Substitutions in a minibinder against an anti-sigma factor antagonist

The binder covered a mostly helical surface of the anti-sigma factor antagonist from Eubacteriales Family XIII. Incertae Sedis. There, a glycine-rich helix face lay beside a patch of leucines and isoleucines, with serine, threonine and arginine side chains around them. All structures and changes in binding were computed, and none was measured in a laboratory.

Target sequence: MSLKIQSKFNEELEKWDFVAAGEVDISTAPQLRELLNGAYQEKKADILIHMDDLTYIDSTGLGVIIGAFGRMQENKNKITLINPKENIKKLLSITSLDRILCSEI

Starting binder, 91 residues: EEEEEEEIEYIYQQLMDEILDVFELIVENGGDKEIVEPLLKRLVKLAKKAIEVAKKSGDPDKYDDIKFFVKYLFKNLKNKNGFYIFFKLLR

This is the structural model for those sequences.
Amino acid sequence: MSLKIQSKFNEELEKWDFVAAGEVDISTAPQLRELLNGAYQEKKADILIHMDDLTYIDSTGLGVIIGAFGRMQENKNKITLINPKENIKKLLSITSLDRILCSEI
Amino acid sequence: EEEEEEEIEYIYQQLMDEILDVFELIVENGGDKEIVEPLLKRLVKLAKKAIEVAKKSGDPDKYDDIKFFVKYLFKNLKNKNGFYIFFKLLR
């Protein structure tokens, strides 16, 4: 079981809710990319990615998230990572990407 | 062809992993100019290769991925050399 993603536009928050479970690597990163891009094209809004059940993300997966975030800057929309596990938090902290992807405030 | 696409994806993954590894070393050694300067040069070479591989893939989203990945990594570097390198990559 490599990656399961569920997405839904939250009408109350006016944001996309993504739930990602499993692993993001070279084989599953394209799936994540397509879903993030598709949601943003459908409705330009902030994206929340719930990572409670995401056990692993590699450099290509991180690149996918950052690429989507970069494309969303034309509308000043953000991607926010919710509840990343410690291994993923550590990666984000070392790269300082937590300052742009984990800052809800 | 399917075999060529798999080779491109593998090379891209290796370059992205190496970019992250080199970036981590730069952060860990941030105050040591003699260690950081060669690492910054290597990071530039890796980023340029990754961009070229992304272009060969024909996937404009992969190209954006690496461009923004490098942009935000260099923006977070506290070393002015990282900023200069970022400008050269954007040209």

The binder's first helix lay against target I26, S59, T60, I94 and T95. Its third helix followed the target from L62 to R71 and reached R33, S96 and I100. Each round altered the template, meaning the best design up to that point, and was judged against it.

1. L73N put an amide in place of a third-helix leucine that rested on target T95. Predicted binding dropped sharply, and the starting design remained the template. The variant could not be placed on the target with confidence, so its contacts were unknown. A polar group may have been costly to bury in this largely nonpolar patch.

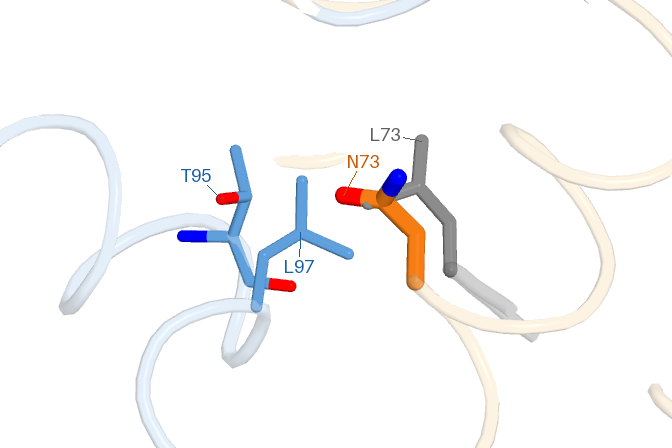
L73N near target T95 and L97, with the old side chain gray, the new one orange and target residues blue. Each close-up shows one of several predicted models, with close polar atoms joined by dashes; the discussion ignores those that don't recur across predictions.

2. F23I and Y72N replaced two aromatics: binder F23 had touched target I94 and T95, and binder Y72 had touched target I66, F69 and I100. By prediction, the pair impaired recognition, and it was dropped. I23 only grazed target T95, while N72 kept just I100. Lost nonpolar contact was the likely cause, though the two effects could not be separated.

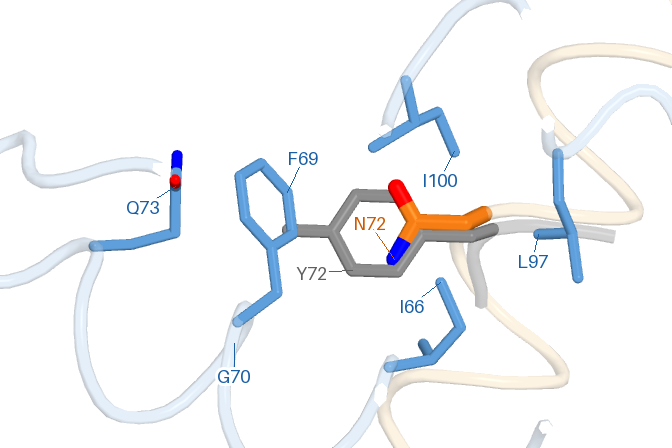
Y72N among target I66, F69, L97 and I100.

3. Q13A and K80R changed a first-helix glutamine, which touched target I26 and T60 and hydrogen-bonded to D58, and a loop lysine with no lasting contact. The binder was expected to grip more tightly, and both substitutions entered the template. A13 retained target I26, while R80 hydrogen-bonded to target S96 and the backbone of S93. Arginine's reach may have supplied an anchor, or alanine may have fitted more easily.

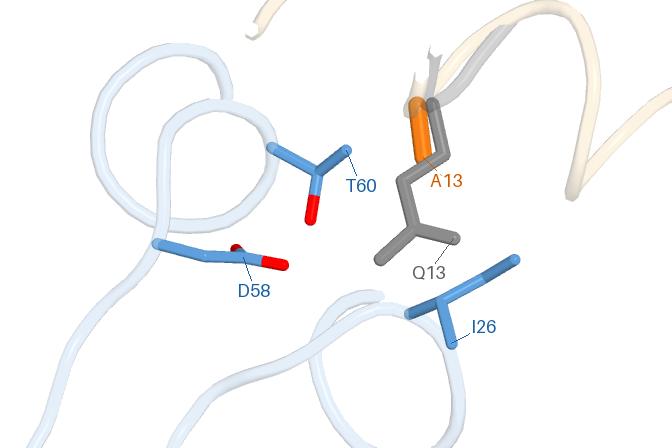
Q13A beside target I26, D58 and T60.

4. F68L and Y72A shrank two third-helix residues. Binder F68 had lain over target I66, G67, G70 and R71, and Y72 against target I66, F69 and I100. The variant was predicted to bind far worse than the template and was discarded. L68 reached only the two glycines, and A72 merely brushed target L97. Glycines leave a helix face open to flat rings, and the smaller pair probably covered it poorly.

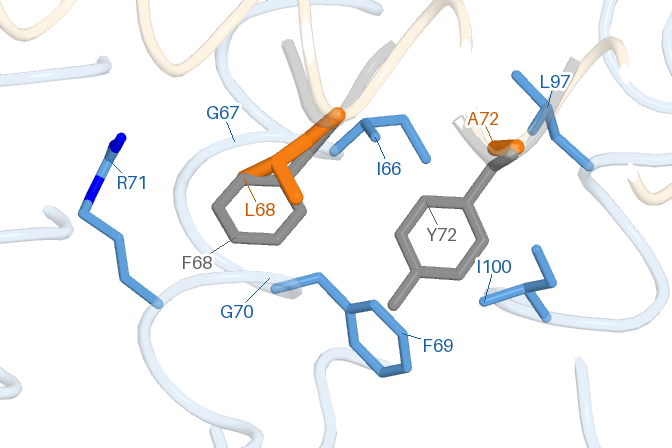
F68L and Y72A over target I66, G67, F69, G70 and I100.

5. F68Y added a hydroxyl to the ring lying on target I66, G67, G70 and R71. Modelled binding persisted essentially unchanged, and the template kept phenylalanine. Tyrosine touched the same residues, suggesting that the ring did the work and the hydroxyl was simply tolerated.

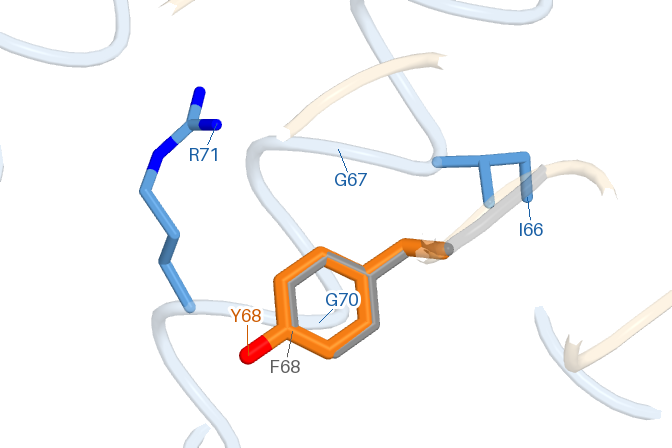
F68Y against target I66, G67, G70 and R71.

6. L73V shortened the leucine next to target T95. Computed binding fell, so leucine stayed. V73 touched target T95 and L97, but binder Y12, D65 and Y72 lost contact with target T60, V64 and I66, respectively. Valine branches close to the backbone and suits helices less well, which may have shifted the binder's seating.

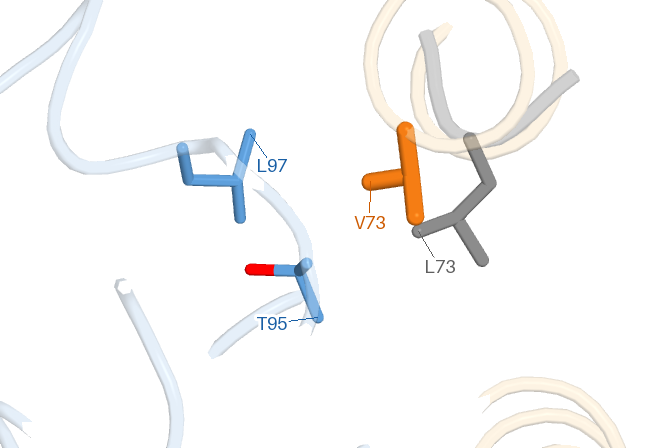
L73V beside target T95 and L97.

7. D61G and F69L altered the third helix, where binder D61 had touched target R33 and hydrogen-bonded to N37, and binder F69 had met target L62 and G63. The prediction indicated enhanced recognition, and both were carried forward. G61 scarcely reached target R33, L69 settled against target I66, and binder K62 no longer sat near R33. Less repulsion between positive charges or a better leucine fit could have explained the gain.

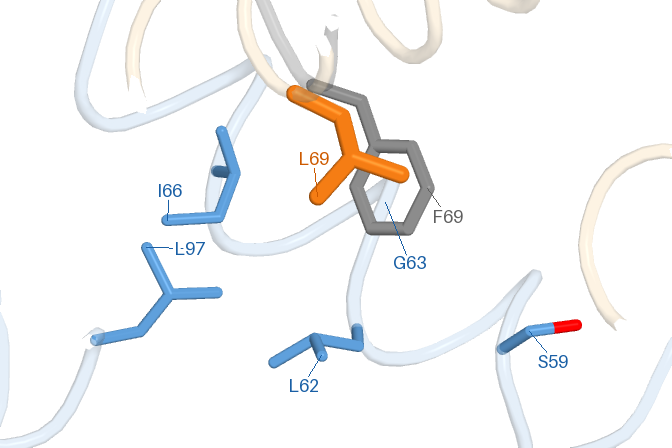
Binder F69L near target L62, G63 and I66.

8. L43I changed a second-helix residue that had no steady contact with the target. The computed grip tightened, and this design became the template. I43 also stayed off the interface, while binder Y12 gained target I26 and binder F68 lost target I66. These contacts did not explain the gain, although a shift in the binder's own packing was possible.

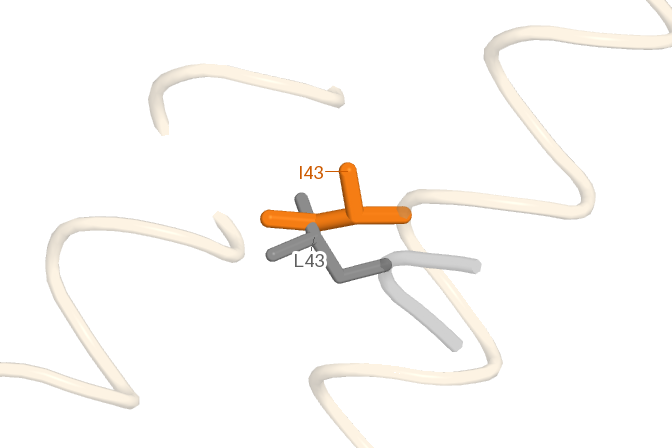
L43I, with no target residue close enough to be drawn.

9. E24A trimmed a first-helix glutamate that leaned on target I94. Carrying it, the binder was predicted to bind like the template, which was retained. A24 made no lasting target contact, so the touch between glutamate and isoleucine had probably contributed little.

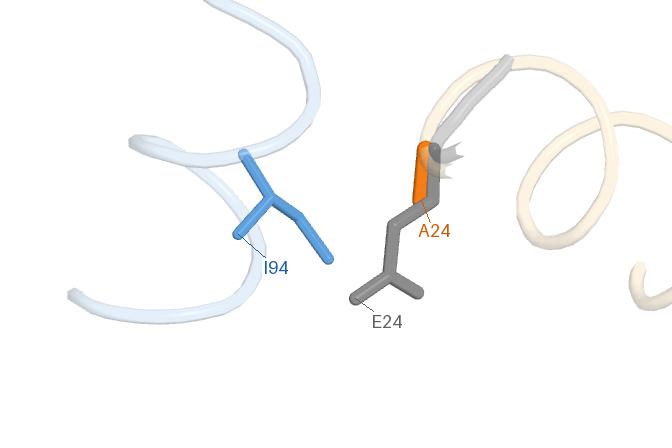
E24A near target I94.

10. E9L and F68Y changed a first-helix glutamate that grazed target I26 and the ring over target G67 and G70. The interaction was expected to weaken greatly, and neither was kept. L9 rested on target I26 and Y68 still covered the glycines, but binder N76 lost its hydrogen bond to the backbone of target T95. Since F68Y alone had been neutral on an earlier template, suspicion fell on E9L or the combination, with no clear explanation in the contacts.

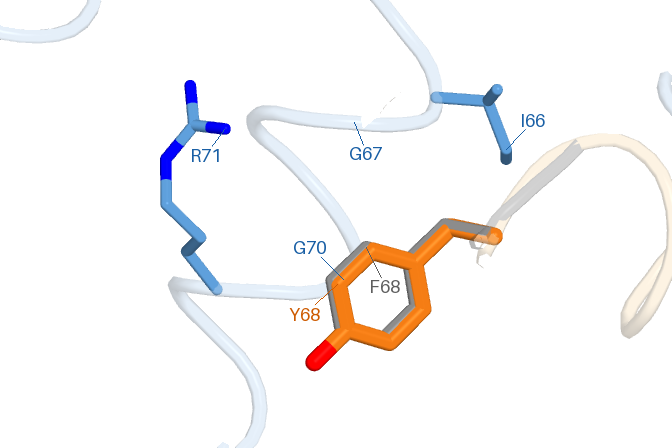
F68Y with target I66, G67, G70 and R71.

11. Y72F removed the hydroxyl from the ring touching target I66, F69 and I100. Predicted binding declined, and tyrosine stayed. F72 kept those neighbors and added target G70, while binder F68 regained target I66. The hydroxyl therefore seemed to matter, although no hydrogen bond to the target accounted for it.

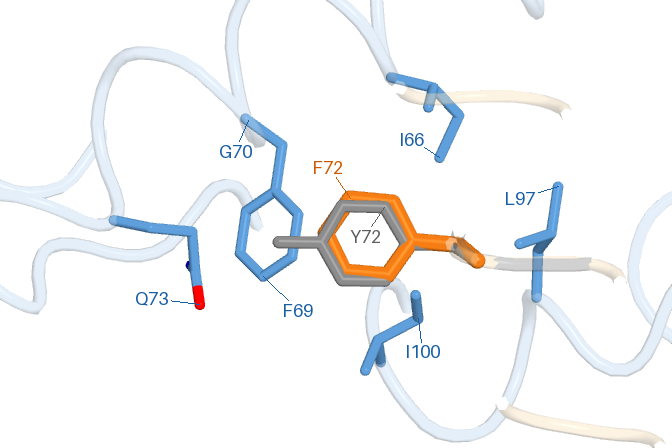
Y72F among target I66, F69, G70, Q73 and I100.

12. D17N neutralized a first-helix aspartate that hydrogen-bonded to target S59. Modelled recognition suffered, and the template was unchanged. N17 kept the bonds and added one to the serine's backbone, while binder M16 traded its packing against that serine for a backbone hydrogen bond. A charged carboxylate may have been the stronger acceptor here, despite the amide's added bond.

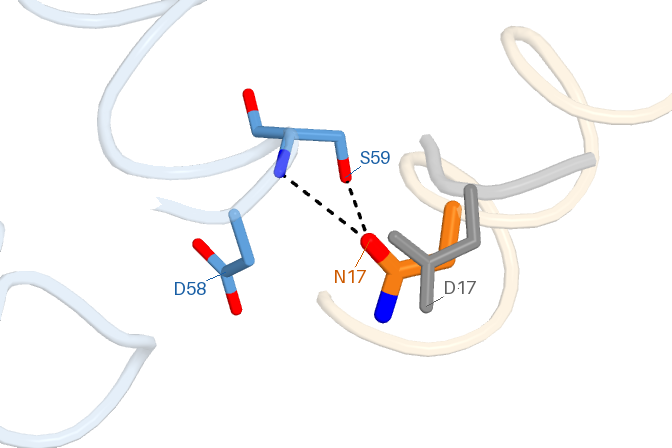
D17N beside target D58 and S59.

13. Y72F and N81Y changed the tyrosine against target I66, F69 and I100 and a loop asparagine with no stable target contact. The variant bound worse than the template in prediction and was set aside. F72 again added target G70, Y81 found no steady partner, and binder N76 lost its bonds to the backbone of target T95 and S96. Given round 11, Y72F could have sufficed to cause the decline.

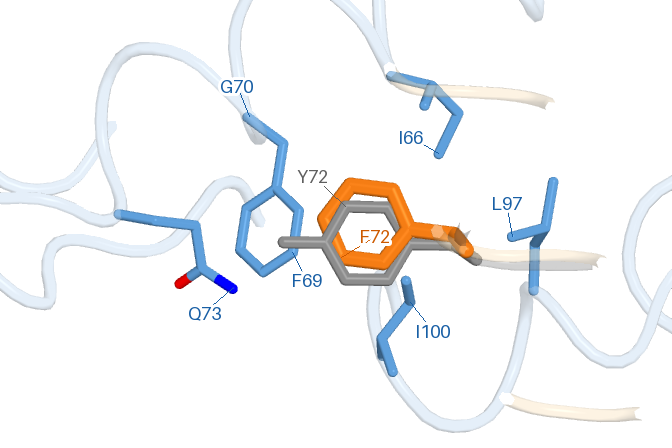
Y72F near target I66, F69, G70 and I100.

14. E24A and F68Y were combined, at positions touching target I94 and target G67 and G70, respectively. Computed binding stayed about level, and neither was adopted. A24 skimmed target I94, Y68 covered the glycines, and binder N76 lost its bond to target T95. Losing that bond was thus unlikely to explain round 10 by itself.

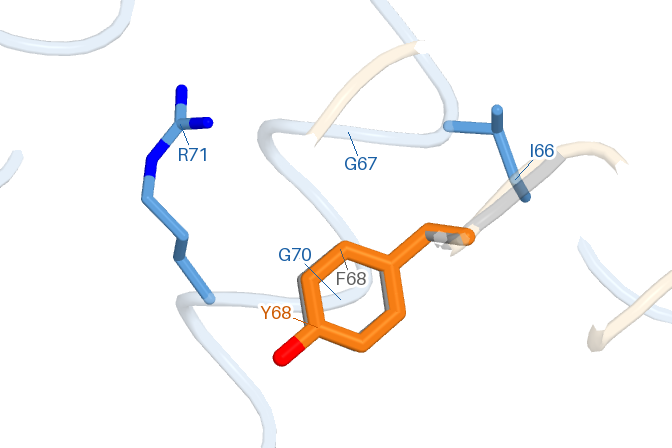
F68Y alongside target I66, G67, G70 and R71.

15. G61A and D65E enlarged two third-helix residues. G61 had brushed target R33, while D65 had formed a salt bridge with it and touched target G63 and V64. Predicted binding dropped, and the template stood. E65 preserved those contacts and A61 pressed on R33, but binder K62 again approached that arginine. Binder Y12 also lost target I26 and T60, and binder M16 lost its packing on target S59. The added bulk may have tilted the binder.

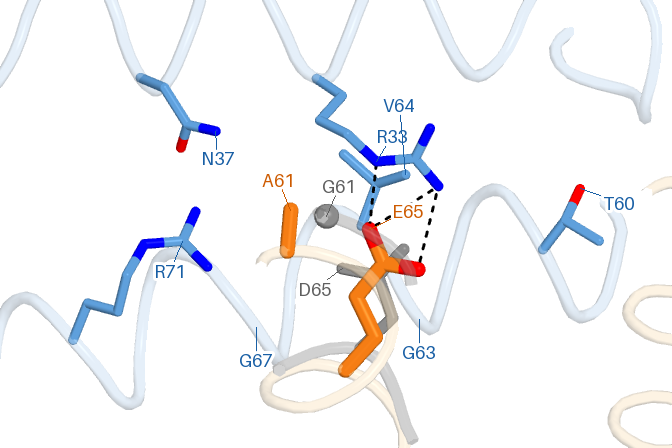
G61A and D65E near target R33, N37, G63 and V64.

16. D65S and F68Y replaced the aspartate bridging to target R33 beside G63 and V64, and the ring over target G67 and G70. Recognition was predicted to be severely impaired, and the pair was rejected. No reliable bound arrangement emerged. Because F68Y had been tolerated in rounds 5 and 14, loss of the carboxylate was the likelier cause, though D65S was never tried alone.

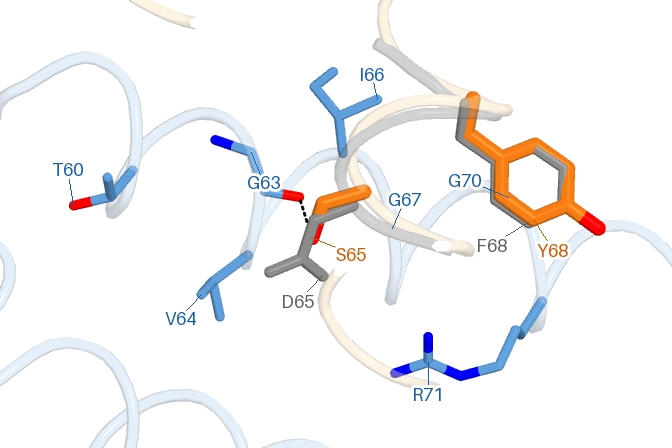
D65S and F68Y with target G63, V64, G67, G70 and R71.

17. L20A cut back a first-helix leucine lying against target S59. The expected grip was looser than the template's, so leucine was kept. A20 made only glancing contact with target S59 and T95. Binder D17 lost its backbone hydrogen bond with S59, and binder N76 its bond to T95. The leucine's bulk probably steadied this part of the interface.

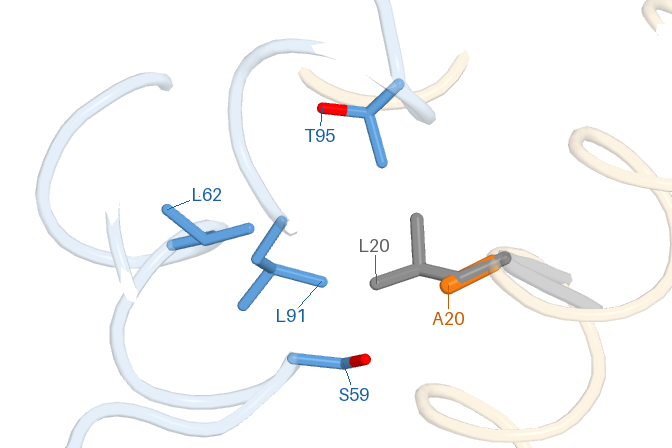
L20A near target S59, L62, L91 and T95.

18. F23M and D59E changed the ring on target T95 and a binder loop aspartate that formed a salt bridge with target R33. With both, the binder was modelled to bind worse, and neither was retained. M23 still touched target T95, and E59 kept the bridge and reached target P30, while binder N76 lost its bond to T95. Greater flexibility at either position might have been the cost.

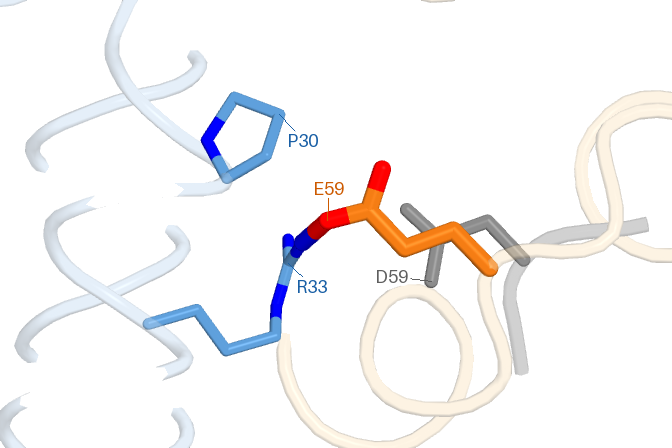
Binder D59E beside target P30 and R33.

19. A13N and F23Y added polar groups to residues touching target I26 and T95, respectively. The interaction was predicted to weaken, and the template was kept. Both contacts survived, with N13 adding hydrogen bonds to target D58 and T60, and Y23 one to the backbone of T95. However, binder Y12 lost target I26 and T60, and binder M16 lost T60. The new bonds probably failed to repay the displaced packing.

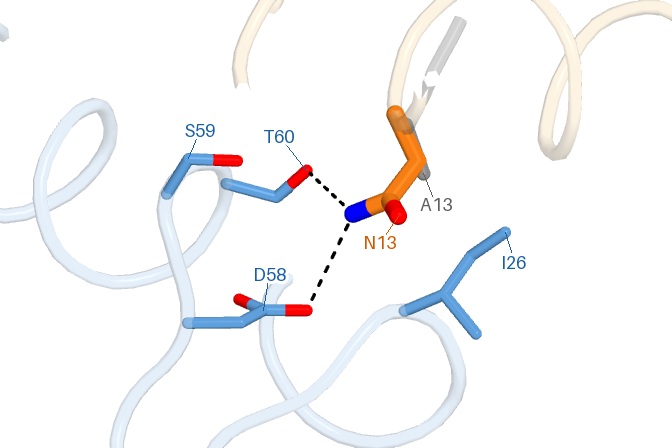
A13N among target I26, D58, S59 and T60.

The best design was the template established in round 8, carrying Q13A, L43I, D61G, F69L and K80R. It was predicted to bind far better than the starting design, with a confidently modelled interface.

Final binder: EEEEEEEIEYIYAQLMDEILDVFELIVENGGDKEIVEPLLKRIVKLAKKAIEVAKKSGDPGKYDDIKFLVKYLFKNLKNRNGFYIFFKLLR

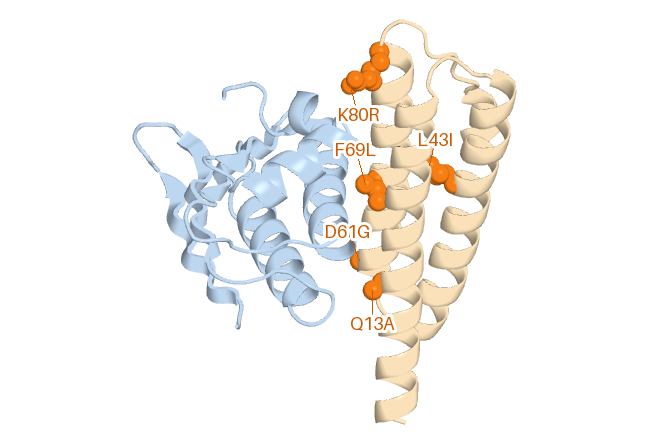
The final complex, with the target pale blue, the binder pale orange and side chains that differ from the start as orange spheres.

On the binder's third helix, the predictions favored an aromatic ring at 68 over target G67 and G70, tyrosine specifically at 72 against target I66, F69 and I100, and leucine at 73 beside target T95. They also favored aspartate at binder position 65, facing target R33, and glycine at 61 with leucine at 69, although these were only tested in pairs. Binder D64 formed a salt bridge with target R71, and binder N76 bonded to the backbone of target T95 and S96, but neither was varied.

On the first helix, the predictions favored aspartate at 17 and leucine at 20 around target S59, with binder Y12 and M16 seated on target T60. Alanine at binder position 13 and arginine at 80 helped as a pair, isoleucine at 43 helped from outside the interface, and position 24 mattered little. The changes to avoid, by prediction, were shrinking the nonpolar side chains at 20, 72 or 73, neutralizing the aspartates at 17 or 65, and probably putting leucine at 9 or adding bulk near target R33. Extra hydrogen bonds did not improve predicted binding where they came at the expense of first-helix packing.